User: The target is a ubiquitin-like domain-containing protein from a flowering plant, and the binder is a nanobody, with each chain numbered sequentially.

Target: MAMFIRVKRSKTTYFIQCEPTEKILEIKQKLYSLIDEPVENQRLILLATGDILDDLKTLAEQKVENDAIVALTLRKGNNEFEDINIEKPEDHRNSSEVDAD

Starting design: EVQLVESGGGLVQPGGSLRLSCAASGFTFSESLMSWVRQAPGKGLEWVAVITQSGSYTDYVDSVKGRFTISRDNAKKSLYLQMNSLRAEDTAVYYCARVEEAVSLNGPLGSFVRGQGTLVTVSS

Predicted structure:
């Protein structure tokens, strides 16, 4: 079952194609291939709840639903993660999003 | 085999409009994020727009925001790009793209499958 999530950091939105059975580690591996940041330097936070997502649990287990916004924070030089910084927390919602064929 | 066939390109004057179409086959179209990518003469590839599987969300590179509209028709396995208020800098080969894993309009290009493209030339 195909889904997507919107991973946001600063001005950038990463539209990640995924499935509910994928683990957060797999999402981080896709991000690593895009931004060249190792998974151990990535922290993903479900924006709606503030929950830090567990690498070893699936999207479904952590109630990350289709269309979710997930914040990305990166590990700083002092071994701590940066604070959430999202400059555009909402994307344009398409008025025809409901395609009831 | 996966096929993406772009059409609708041509020569148009600045301020004009074109509508690009893409016919998709060989994969489950409704399950893929889709995008338009362009390559201006002598330049690299650039993401132009992205649309989610159901069409629920779209996004655009800043230079085309407000002028271009991406849309899809899952029943017809078709992707579209309506281009209005065209400018000389929009001259490029436009490719229909099936996103493999991820896309970011303000980040690096990800992995994608594309067609042969359709040329849009904006010139007086």
């Amino acid at each position: 079952m195909a889904m997507f999530i919107r991973v946001k950091r600063s001005k950038t939105t990463y539209f990640i194609q995924c499935e509910p059975t994928e683990k957060i580690l797999e999402i981080k591996q896709k991000l690593y291939s895009l931004i060249d940041e190792p998974v151990e330097n990535q922290r993903l936070i479900l924006l709606a709840t503030g929950d830090i997502l567990d690498d070893l649990k699936t999207l479904a287990e952590q109630k990350v639903e289709n269309d979710a916004i997930v914040a990305l924070t990166l590990r700083k030089g002092n071994n701590e993660f940066e604070d959430i910084n999202i400059e555009k927390p909402e994307d344009h919602r398409n008025s025809s999003e409901v395609d009831a064929d | 085999e996966v096929q993406l066939v772009e059409s609708g390109g041509g020569l148009v004057q600045p301020g004009g409009s074109l509508r690009l179409s893409c016919a998709a086959s060989g994969f489950t179209f409704s399950e893929s994020l889709m995008s338009w990518v362009r390559q201006a003469p002598g330049k690299g590839l650039e993401w132009v727009a992205v649309i989610t599987q159901s069409g629920s969300y779209t996004d655009y590179v800043d230079s085309v925001k407000g002028r271009f509209t991406i849309s899809r028709d899952n029943a017809k396995k078709s992707l579209y790009l309506q281009m209005n208020s065209l400018r000389a800098e929009d001259t490029a080969v436009y490719y229909c793209a099936r996103v493999e894993e991820a896309v970011s309009l303000n980040g690096p290009l990800g992995s994608f499958v594309r067609g042969q493209g359709t040329l849009v030339t904006v010139s007086s």

How does the design sit?

Model: All structures and outcomes here are computed, not measured. The binder lies along the target strand carrying F15 and Q17, with CDR3 residues E101 and V103 pairing with its backbone. Binder L33, V50 and T52 gather around target F15, while binder A102 and P108 rest against L34 on the target's helix. This design begins as the current lead.

User: What does Q53I do?

Model: It ranks lower. In CDR2, glutamine hydrogen-bonds to the backbone of target M3, whereas isoleucine only packs against target A2, M3 and F4. Two CDR3 backbone bonds to target Q17 also go, though binder E31 gains one.

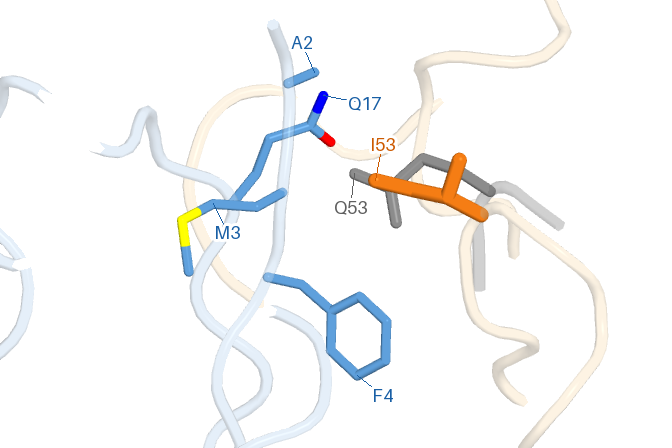
Q53I beside target A2, M3, F4 and Q17, with the old side chain gray, the new orange and target residues blue. Throughout, dashed lines are the polar contacts of just the one model drawn; a bond that most other predictions lack is treated as absent in the text.

User: And S56R/G110H?

Model: The pair is predicted to weaken binding. In CDR2, R56 forms a salt bridge with target D101 but approaches the like-charged target R93. In CDR3, H110 leans on target L34, which glycine only grazed. Repulsion or added bulk could be responsible.

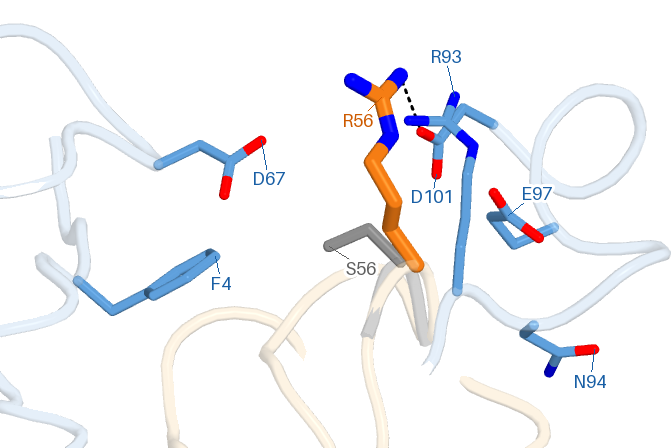
S56R near target R93, N94, E97 and D101.

User: How does L105F/N106V fare?

Model: This CDR3 mutant ranks below the current lead. Binder position 105 makes no lasting contact either way, and 106 trades a faint touch on target K11 for packing on target T12. The contacts leave the decline unexplained.

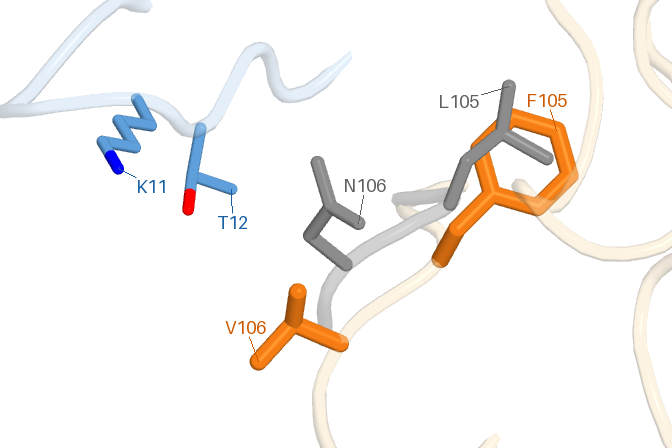
L105F/N106V with target K11 and T12.

User: What about S32Y?

Model: The modelled interface improves, making this mutant the current lead. Both serine and tyrosine merely brush target Q17 from CDR1, so the benefit may be indirect. Binder E31 and Q53 replace V99 and E100 as hydrogen-bond partners of that glutamine, and binder L33 reaches target F4.

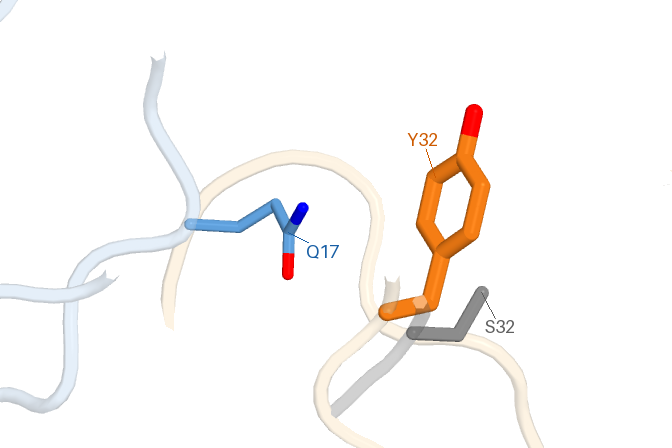
S32Y beside target Q17.

User: What happens with L33Y?

Model: It ranks far lower. The CDR1 leucine nestles among target F4, F15 and Q17, but with tyrosine the binder cannot be placed reliably. The ring is probably too large for that space.

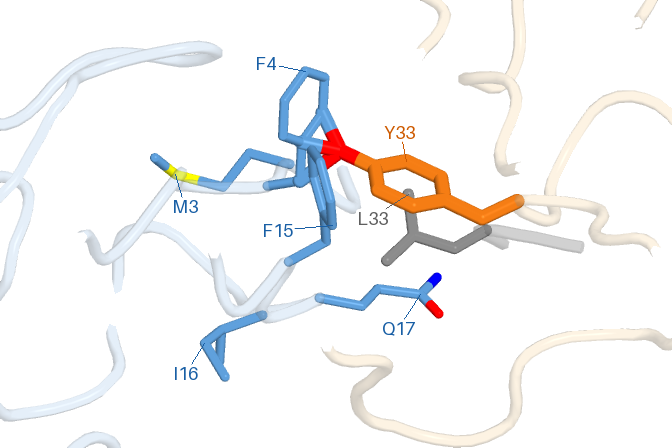
L33Y with target F4, F15, I16 and Q17.

User: And Y32L?

Model: Leucine is predicted to impair binding. It packs more fully on target Q17, yet binder E31 and Q53 lose their hydrogen bonds to that residue, which returns to its CDR3 partners. Tyrosine may support its neighbours better.

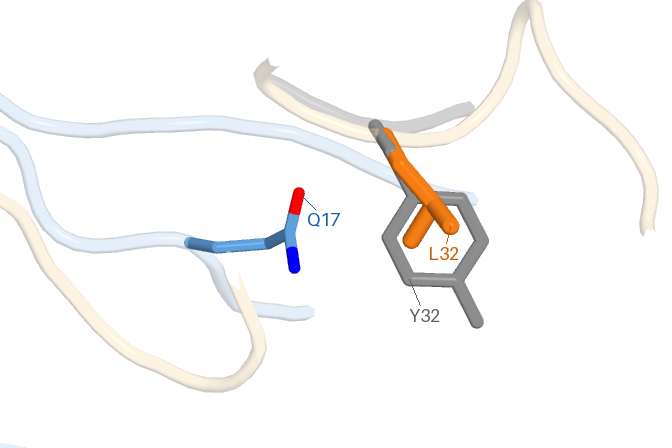
Y32L next to target Q17.

User: How does T52S/T58K compare?

Model: It ranks about the same, so neither CDR2 change is kept. Binder S52 retains target F4 but loses target F15, which binder V103 and L105 now contact, perhaps compensating. Binder position 58 has no stable partner before or after.

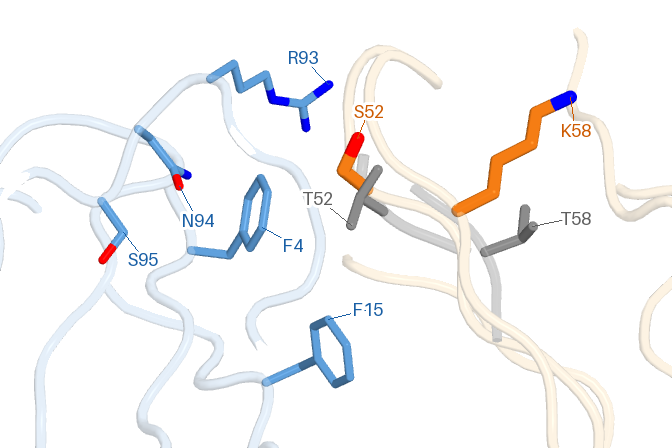
T52S/T58K with target F4, F15, R93 and N94.

User: What does G110F do?

Model: The modelled interface deteriorates sharply. Where glycine hardly met the helix, phenylalanine presses on target S33 and L34, and binder E101 loses a hydrogen bond to that serine. With the earlier histidine mutant, this suggests that bulk fits poorly here.

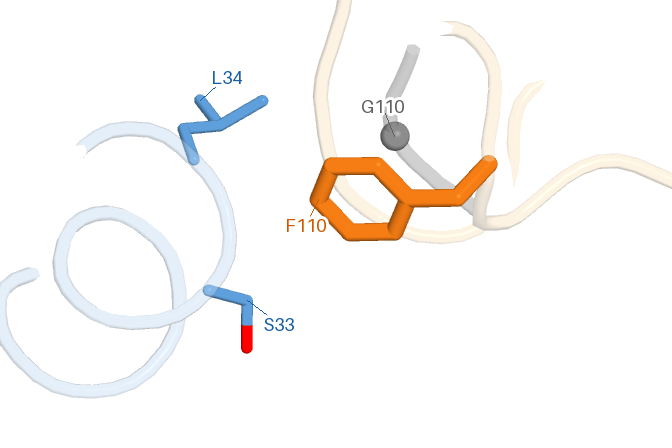
G110F beside target S33 and L34.

User: What about L33I/Q53G?

Model: Together they are predicted to strengthen binding, and both join S32Y in the current lead. Binder I33 keeps leucine's contacts and adds target I16, while binder G53 gives up hydrogen bonds to target M3 and Q17. The binder shifts, its Y32 now packing on target A2, its E31 bonding to that alanine's backbone and its S56 to target D67. Isoleucine's branching may suit the strand while glycine makes room, but their contributions cannot be separated.

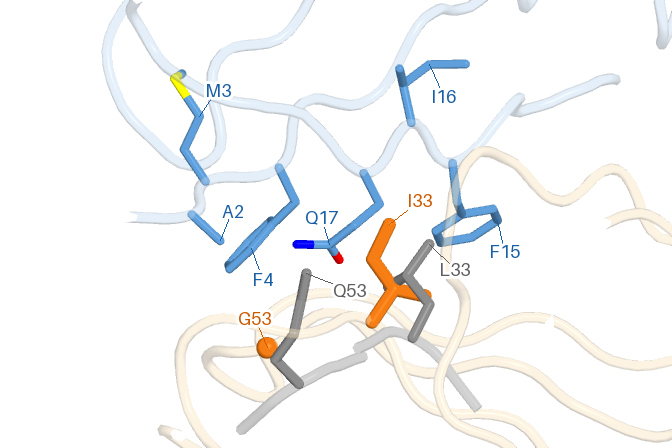
L33I/Q53G among target M3, F4, F15, I16 and Q17.

User: And Y32S?

Model: Restoring serine ranks far lower. Tyrosine packs on target A2 and Q17, whereas serine only skims the latter. The pose moves, undoing the contacts of binder I33 with target I16 and binder S56 with target D67. The ring appears to brace this arrangement.

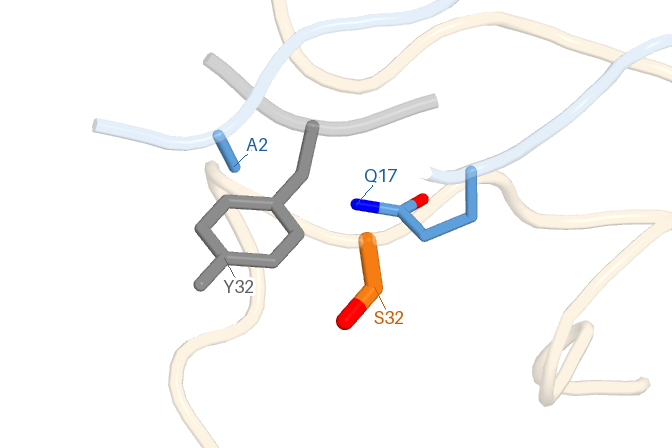
Y32S with target A2 and Q17.

User: How does A102V fare?

Model: It is predicted to weaken binding greatly. The CDR3 alanine touches target L34, and valine also reaches target I16 and K30. However, the binder shifts and its Y32 leaves target A2, suggesting that the extra methyl groups act as a wedge.

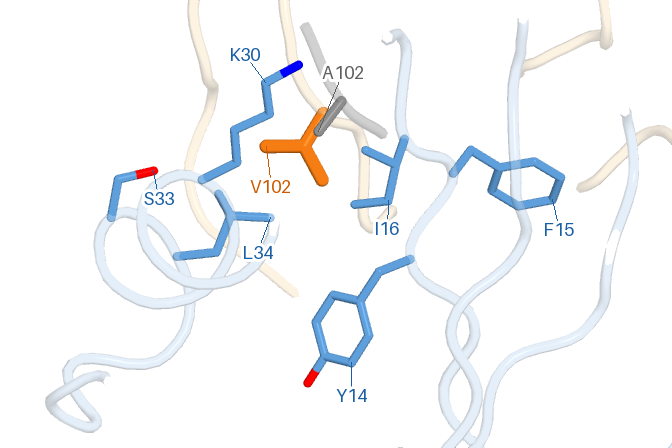
A102V among target I16, K30 and L34.

User: What happens with V103F?

Model: This mutant ranks far below the current lead. Backbone pairing with target F15 survives, and the new ring packs on that residue. But the pose changes, separating binder D59 from target F15 and binder I33 from target I16. The ring probably crowds an occupied surface.

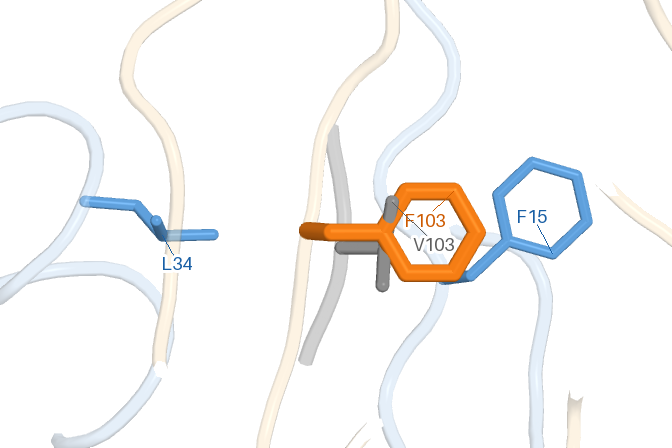
V103F with target F15 and L34.

User: What about Y57D?

Model: It is predicted to improve binding and is carried into the current lead. The CDR2 tyrosine lay against target R6, T13, F15, E90 and D91 and hydrogen-bonded to target K8. Aspartate still packs on target R6 and F15 and forms salt bridges with target R6 and K8. A negative charge seems to suit this basic patch better than a broad ring.

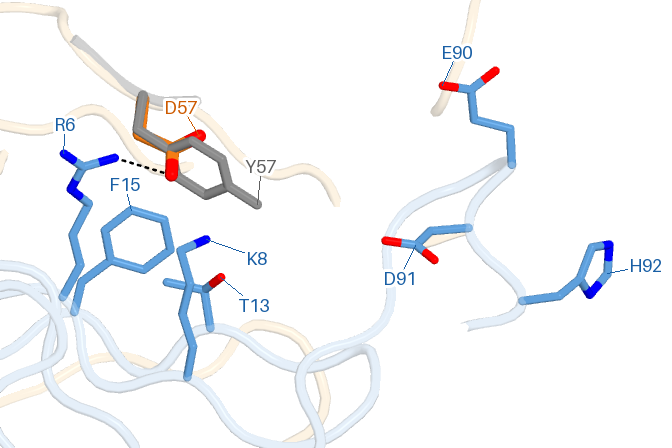
Y57D near target R6, K8, F15, E90 and D91.

User: And D57N?

Model: Asparagine ranks lower. Similar in size but neutral, it keeps the packing and loses the salt bridges, while binder S54 loses its hydrogen bond to target D67. This points to charge as aspartate's advantage.

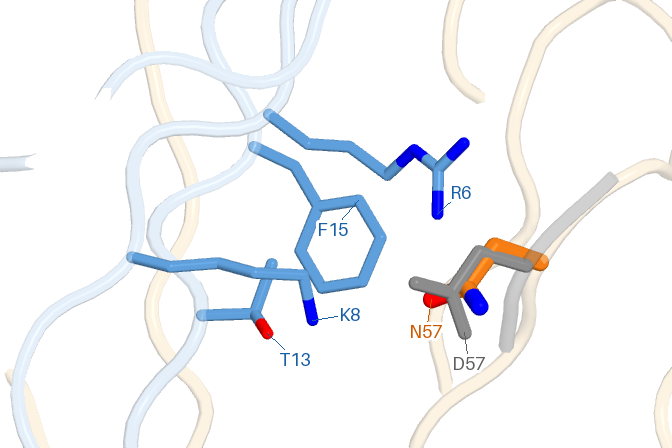
D57N with target R6, K8, T13 and F15.

User: What does I33F/S104N do?

Model: The modelled interface deteriorates severely. Binder F33 keeps isoleucine's partners, and N104 in CDR3 stays on target Y14. The losses lie elsewhere, as binder S54, D57 and P108 part from target D67, F15 and L34, respectively. Crowding by the ring would agree with L33Y, though S104N may contribute.

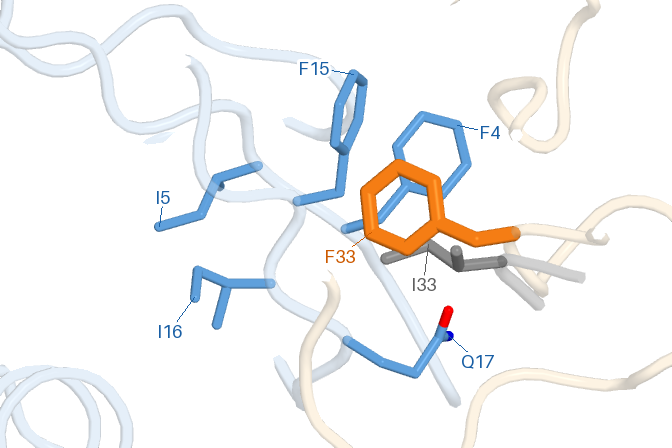
I33F among target F4, F15, I16 and Q17.

User: How does Y32E/T52N compare?

Model: It ranks far lower, and no dependable bound arrangement emerges. Binder Y32 had packed on target A2 and Q17, and binder T52 on target F4, R6 and F15. More polar replacements may serve those surfaces poorly, but either change could be responsible.

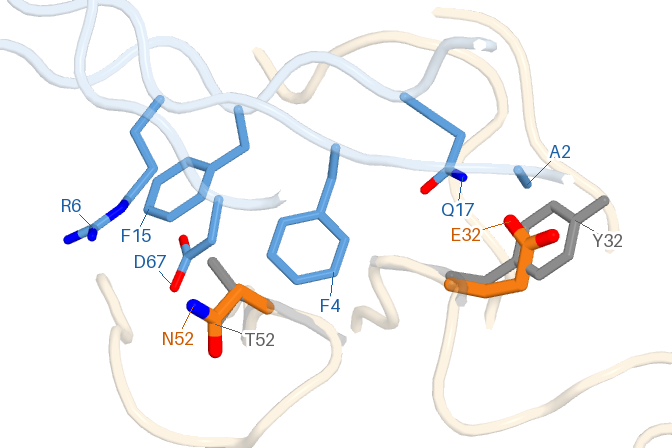
Y32E/T52N laid onto the earlier design's pose, with target A2, F4, R6, F15 and Q17.

User: Which design is best overall?

Model: The one carrying S32Y/L33I/Q53G/Y57D, which ranks far higher than the start and has a confidently predicted interface.

Final design: EVQLVESGGGLVQPGGSLRLSCAASGFTFSEYIMSWVRQAPGKGLEWVAVITGSGSDTDYVDSVKGRFTISRDNAKKSLYLQMNSLRAEDTAVYYCARVEEAVSLNGPLGSFVRGQGTLVTVSS

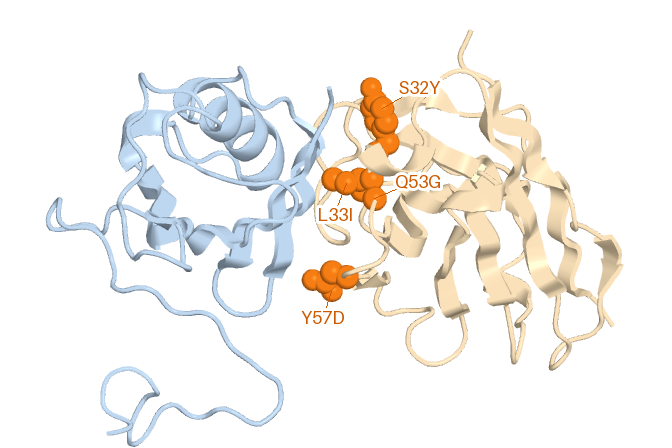
The whole final complex, with the target pale blue, the binder pale orange and side chains that differ from the start as orange spheres.

User: What does this target want from a binder?

Model: The predictions favor compact side chains around target F4, F15 and I16, supplied by an aliphatic residue at binder 33 along with binder V50 and T52. Isoleucine at binder 33 does best when paired with G53, the only setting in which it appears. They also favor tyrosine at binder 32 against target A2 and Q17, and a negative charge at binder 57 facing target R6 and K8. Binder S54 and S56 offer hydrogen bonds to target D67, while binder E101 and V103 pair with the target's strand backbone.

They disfavor aromatic rings at binder 33, 103 and 110, valine in place of the small binder A102, and removing binder Y32 or the charge of binder D57. Extra bulk often gains a local contact in these models while costing others across the interface.